A cysteine at the head of a Cys-Pro-Tyr-Cys motif, the hallmark of many glutaredoxins, marks one end of the site on Glutaredoxin-1 from Trichuris. From there the site runs along a helix and a neighboring strand to an acidic loop. The binder is a 72-residue minibinder that meets this surface with two helices. All structures and binding outcomes here come from computation, and none has been measured.

Target sequence: MSDAMSFVKKLISSKKVVVFTKRSCPYCANVVKVLSFYDLPEDNFEVIDLEDRPDYDAIMGSLKELTGARTVPRVFINEKSIGGSTDLDKIHKSGELGRMLEDLGLTS

Starting binder sequence: MSLEERRRRRRREFAEFKRDFRENRRYLLRAIRERGGSSRARTLRKILRFLERQMEANVEIFERQEAEDAAQ

Predicted complex (target, then binder):
């Protein structure tokens, strides 16, 4: 397992909700805004900013291998790939995201 | 796209981005205040700090592109 893949997997497992982002990418704002409505505890939420990392390409390659997509935002919940902004919006609007987070004991 | 059209589109899109940022910031600040020093408030502060850094980055990008076009 490459150093980048090990790092990515460690981050995905570190908290129940993990979002890989770049601060220059406008679509990342939508993901964090959507998640802000669910009142997540700090221990269960992490935003990773990949901007200006020297290992950025290796990290994105690892994310592509895991998810099929080489773009940010990349959202993981309970170590499962949710997808990007459009994917998160879809399950948010359907109520599935709320049910998923409730089942994990993360919503109040 | 002409230089003038590119500048107009960029300025419109940046104005929309700024408006969205101000709205999100207002919401987050209120939500943080309502939650005090709780773990949930710390999550919202984490999100707010991300959006603030994003705004800074996009201001820098906008200013660079305006300067590049002004040099044309």

Replacements are always in the binder. Each design is compared with the baseline, the best design so far, which at first is the starting sequence.

Binder R42, in the second helix, forms a salt bridge with target E42 in the acidic loop. What does R42N do?

Result: The replacement is predicted to be neutral and is not kept. Asparagine still lies against target E42 and hydrogen-bonds to it, which may make up for the lost charge pairing.

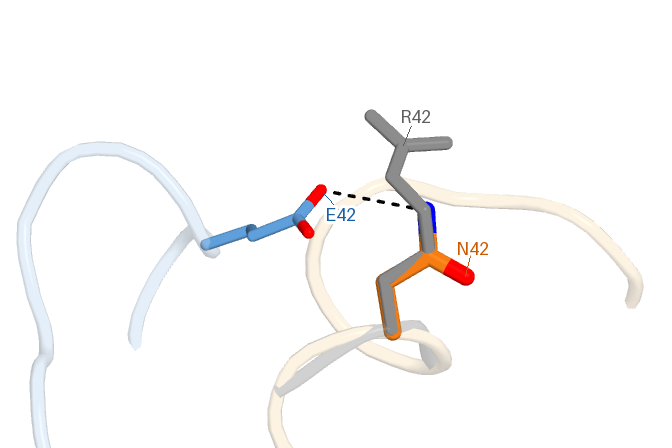
R42N beside target E42, with the old side chain in gray, the new one in orange and target residues in blue. Here and below, any dashes link polar atoms that lie close in one sampled model; only those that persist from model to model count as bonds in the text.

Binder L51, also in the second helix, rests on A29 and V32 of the target helix. How does L51E fare?

Result: Predicted binding is far weaker. Glutamate only grazes target A29, V32 and K33, and binder K46 stops resting on target F45. A carboxylate probably pays heavily for losing water over this nonpolar patch, even with a lysine nearby.

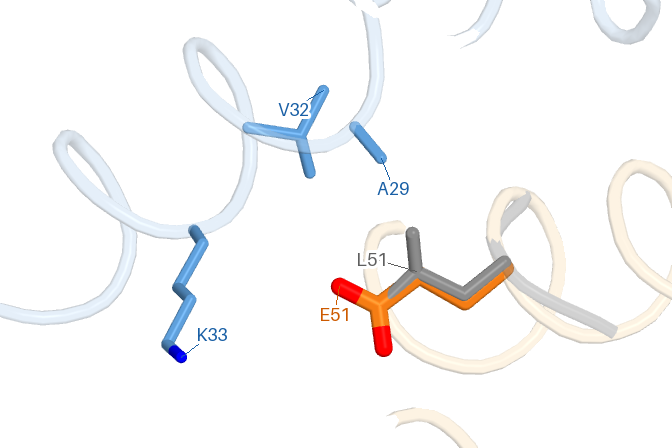
L51E with target A29, V32 and K33.

Binder R40 lies against target D39 and P41 and hydrogen-bonds to the backbone of D39. What follows from R40H?

Result: The design ranks about the same, so the baseline stands. Histidine makes the same contacts, suggesting that they do not need arginine's length or charge.

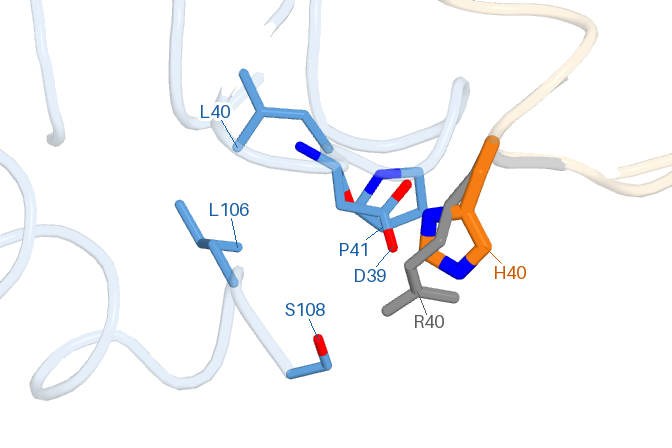
R40H near target D39, L40 and P41.

Binder S39 hydrogen-bonds to the backbone of target E42, binder R40 touches target D39 and P41, and binder I47 sits among target V32, S36 and F45. What happens with S39D+R40E+I47K?

Result: This design is predicted to bind far worse, and it has no reliable docked position. Placing acids beside an acidic loop and burying a lysine are both plausible causes, but their effects cannot be separated.

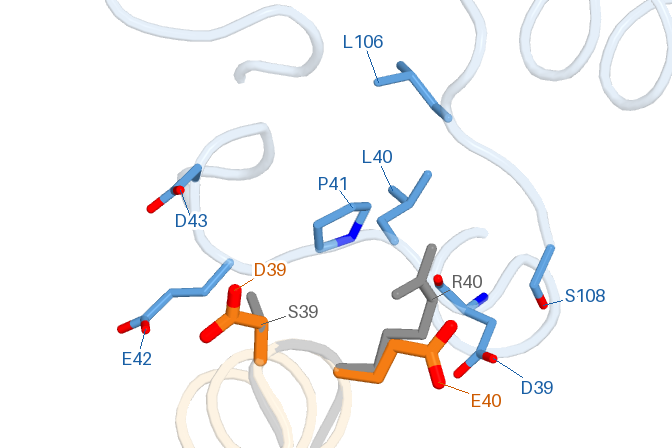
S39D and R40E, laid onto the baseline's pose, near target D39, P41, E42 and D43.

Binder L44 leans on target S36, binder I47 contacts target V32, S36 and F45, and binder R53 just brushes target R23. How does L44R+I47V+R53L compare?

Result: It ranks far worse, with an uncertain binding arrangement. Adding charge at position 44 and shortening position 47 could each spoil the central fit, though no single replacement can be blamed.

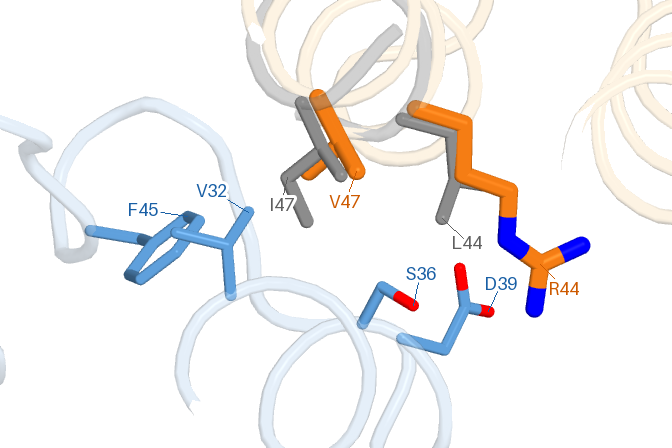
L44R and I47V with target V32, S36, D39 and F45.

Binder R35 and R42 form salt bridges with target D39 and E42, respectively. Binder F50 nestles among target T21, K22, R23, C28, V32 and V47. What is the effect of R35E+R42Y+F50Y?

Result: The combination is predicted to be strongly deleterious, and no dependable complex emerges. It removes positive charge facing the acidic loop and brings a hydroxyl to a largely nonpolar pocket, either of which might contribute.

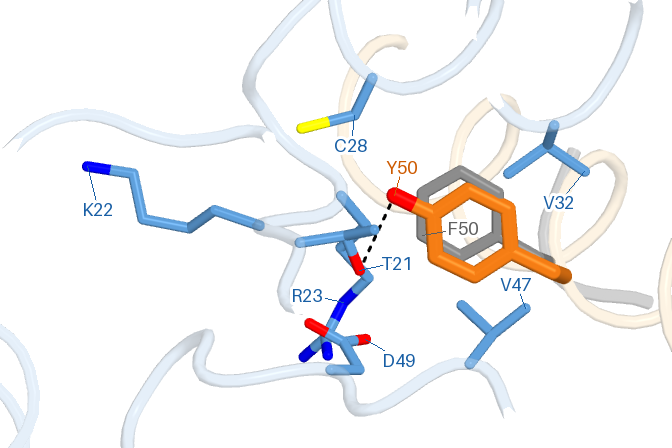
F50Y among target T21, K22, R23, C28, V32 and V47.

Binder R35 reaches target D39 from the first helix. What does R35Q do by itself?

Result: Predicted binding is weaker. Glutamine finds no lasting partner, and the backbone-to-backbone hydrogen bond between binder S39 and target E42 disappears. The salt bridge seems to help hold this end of the binder against the loop.

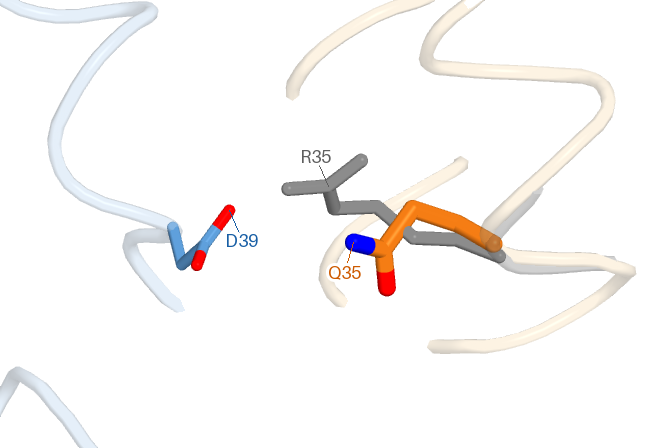
R35Q and target D39.

Binder I47 fills the space between target V32, S36 and F45. How does its isomer fare in I47L?

Result: The design is predicted to bind far worse. Leucine touches the same residues, so the local contacts do not explain the drop. Elsewhere, binder Y27 leaves target F37 and binder Q54 loses its hydrogen bond to the backbone of target R23. The different branching may shift how the binder sits.

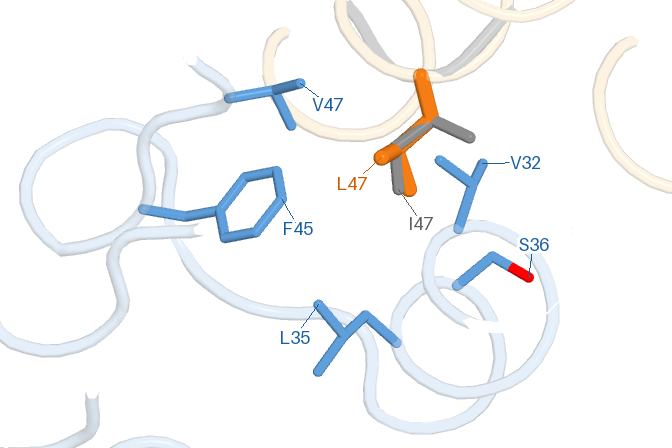
I47L with target V32, L35, S36, F45 and V47.

Binder A57, farther along the second helix, touches target R23. What comes of A57I?

Result: Predicted binding is essentially unchanged, and alanine stays. Isoleucine reaches target S24 and E51 as well as R23, but extra nonpolar contact probably earns little on this polar rim.

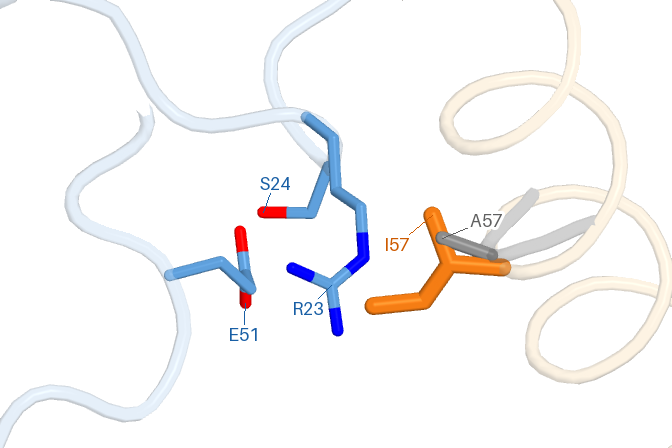
A57I near target R23, S24 and E51.

Binder R40 contacts target D39 and P41, and binder F50 occupies the pocket by target C28. Binder K46 pairs with target E46, bonds to the backbone of target F45 and lies near the like charge of target K15. What does R40S+K46R+F50W do?

Result: The design ranks worse. Serine touches only target D39, while arginine preserves the salt bridge and backbone bond. Tryptophan hydrogen-bonds to target T21 and reaches A29, but gives up K22 and R23. Binder S39 also loses its backbone-to-backbone bond with target E42. The larger ring may fit less well, although it is not tested alone.

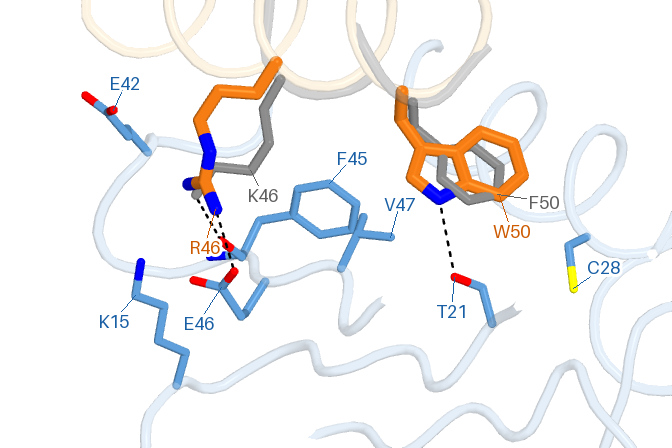
K46R and F50W with target K15, T21, C28, F45, E46 and V47.

Binder I61 rests on target S24 at the edge of the interface. What is the outcome of I61S?

Result: The change is predicted to be neutral and is not carried forward. Serine makes no persistent contact, and binder A57 leaves target R23, so these outlying contacts appear to contribute little.

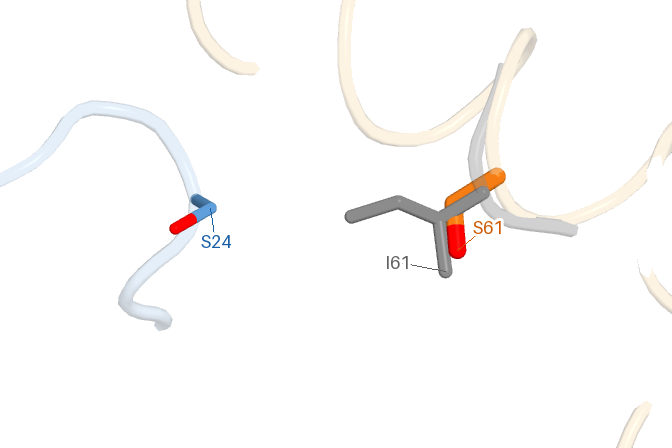
I61S beside target S24.

Binder L44 covers S36 on the target helix. How does L44T fare?

Result: It is predicted to be strongly deleterious. Threonine loses target S36 and only skims D39. Binder K46 no longer rests on target F45, and binder Q54 loses its bond to the backbone of target R23. Leucine's nonpolar bulk may seat the helix, and a β-branched threonine is also a poorer helix former.

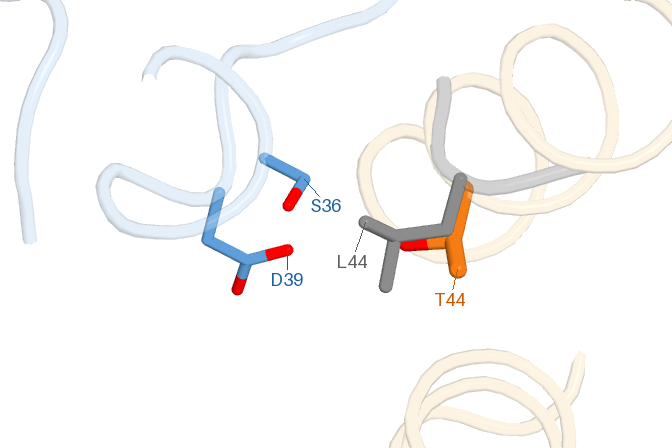
L44T with target S36 and D39.

Binder L28, in the first helix, makes only glancing contact with target S36. What happens with L28N?

Result: Predicted binding is much weaker. Asparagine has no stable target contact, and binder Y27 loses target F37, although binder S39 and L51 gain target P41 and K33, respectively. Leucine's slight direct contact hardly explains this, so it may instead support the packing between the binder's helices.

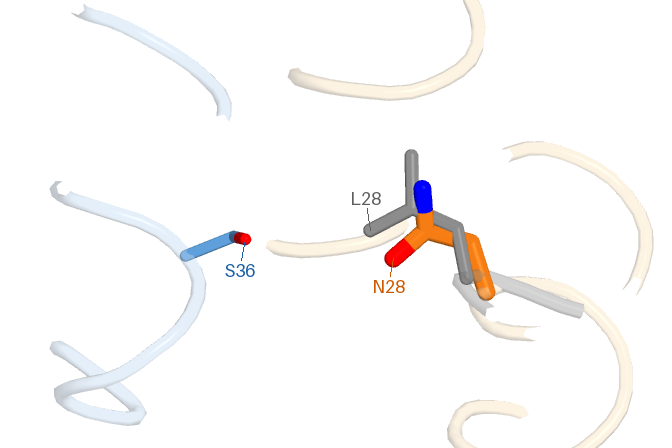
L28N near target S36.

Binder R42 pairs with target E42, binder F50 fills the pocket by target C28, and binder N58 lightly touches target R23, S24 and P26. How does R42Q+F50L+N58Q rank?

Result: It ranks far worse, and its placement on the target is unresolved. Since position 42 tolerates another amide, asparagine, the loss of the aromatic ring is a reasonable suspect, but this design does not isolate it.

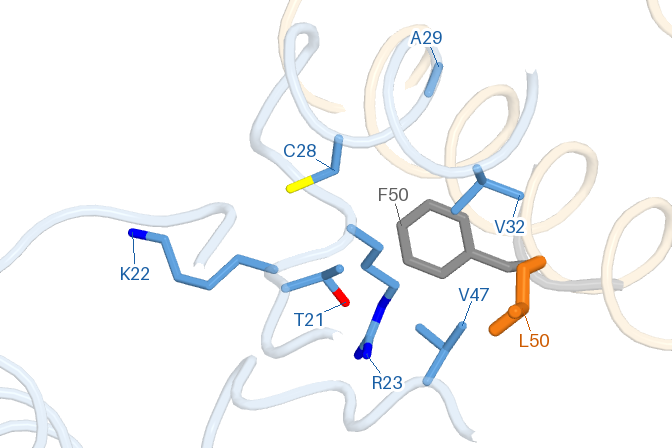
F50L among target T21, R23, C28, A29, V32 and V47.

Binder G37, in the loop between the helices, has no regular target contact. Binder R40 touches target D39 and P41, and binder L51 rests on target A29 and V32. What does G37D+R40S+L51M do?

Result: The design is predicted to bind better and becomes the baseline, with all three replacements carried forward. Aspartate stays clear of the target, serine touches target D39, and methionine adds target K33 to A29 and V32. Binder Y27 gains a hydrogen bond to the backbone of target S36, and binder S39 meets target P41. Flexible methionine may cover the target helix more fully, but the credit cannot be assigned to one replacement.

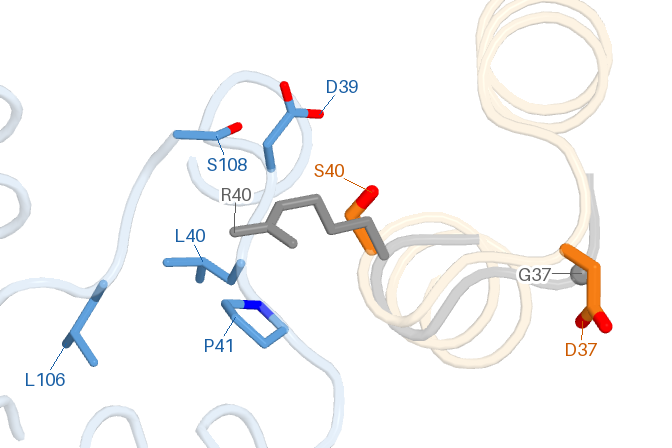
G37D and R40S near target D39, L40 and P41.

In this baseline, binder R35 pairs with target D39, binder K46 engages target F45, E46 and V47, and binder M51 covers target A29, V32 and K33. What follows from R35H+K46N+M51E?

Result: Predicted binding is far weaker, with no trustworthy docking. That agrees with the separate losses from R35Q and L51E, while the share due to K46N is unknown.

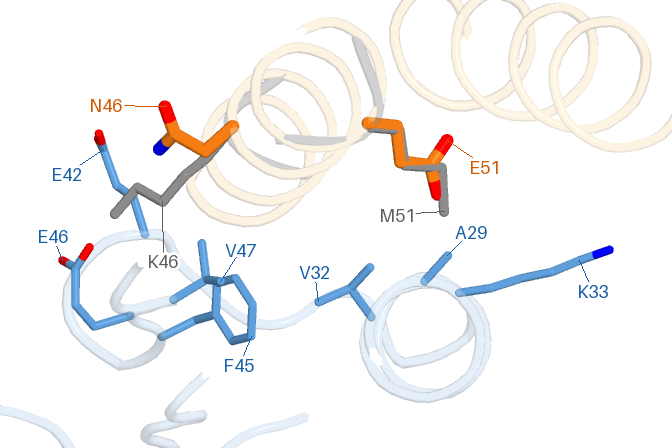
K46N and M51E, laid onto the baseline's pose, with target A29, V32, K33, F45, E46 and V47.

Binder S40 touches only target D39. How does S40L compare?

Result: This design ranks worse, so serine stays. Leucine touches target D39, L40 and P41, yet the added contact brings no benefit. The polar residues arginine, histidine and serine all appear tolerated here, so a purely nonpolar group may suit the acidic loop poorly.

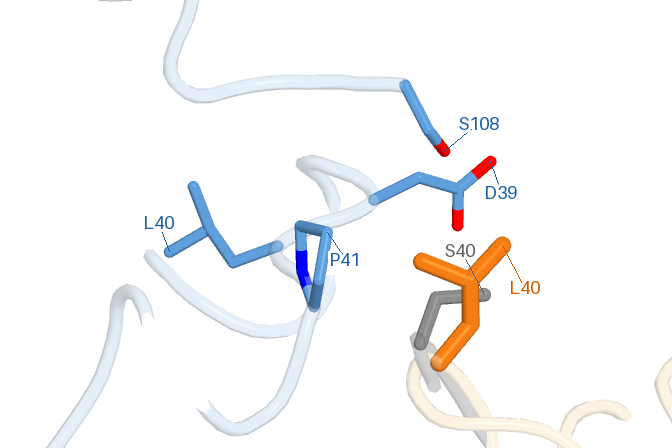
S40L with target D39, L40 and P41.

Binder Q54 lies against target R23 and hydrogen-bonds to the backbone of C25, the target motif's first cysteine. What is the effect of Q54F?

Result: The replacement is predicted to be beneficial and joins the baseline. The ring spreads over target S24, C25, P26 and A29. Binder F50 gains target A29, binder A57 moves from target R23 to S24, and binder N58 hydrogen-bonds to the backbone of target S24. Burying the cysteine and proline surface probably outweighs glutamine's lost hydrogen bond.

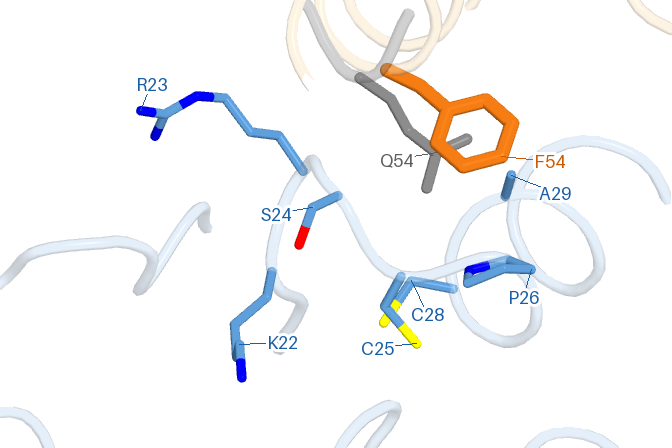
Q54F with target R23, S24, C25, P26 and A29.

Binder L44 still leans on target S36. What does L44S do?

Result: The design is predicted to bind far worse and finds no convincing position on the target. Together with L44T, this suggests that a small hydroxyl side chain cannot stand in for leucine's bulk.

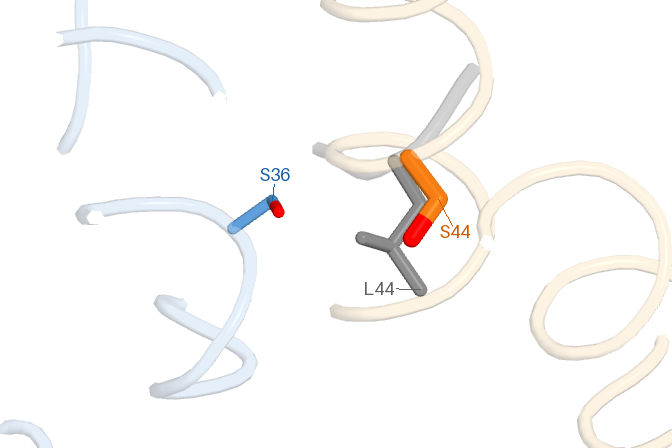
L44S beside target S36.

The best design overall carries G37D+R40S+L51M+Q54F. It ranks far better than the starting design, and its interface is predicted with confidence.

Final binder sequence: MSLEERRRRRRREFAEFKRDFRENRRYLLRAIRERGDSSSARTLRKILRFMERFMEANVEIFERQEAEDAAQ

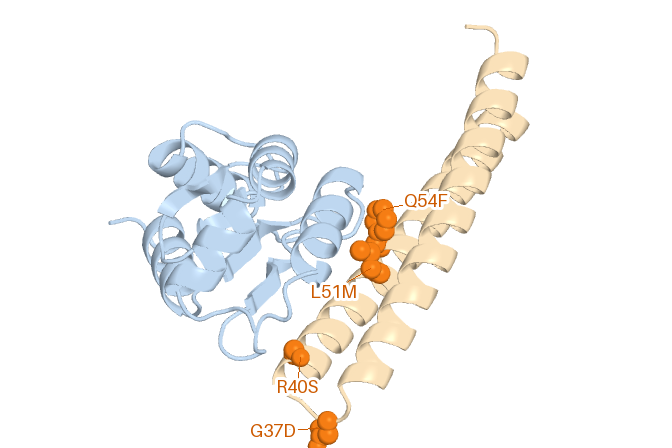
The final complex, with the target in pale blue, the binder in pale orange and side chains that differ from the start as orange spheres.

On this target, the predictions favor a closely fitted nonpolar face on the binder's second helix: leucine at 44 over target S36, isoleucine at 47 among target V32, S36 and F45, methionine or leucine at 51 over target A29 and V32, and phenylalanine at 54 over target C25 and P26. Phenylalanine at 50 fills the pocket by target C28, though its alternatives are tested only in combinations. In the first helix, leucine at 28 and arginine at 35, paired with target D39, are both favored. Binder S39, T43 and K46 supply hydrogen bonds to the target backbone, but none is changed alone.

Binder positions 42, 57 and 61 appear more forgiving, and 40 accepts several polar residues. The predictions argue against glutamate at 51, small polar residues at 28 or 44, leucine at 40 or 47, and loss of the positive charge at 35.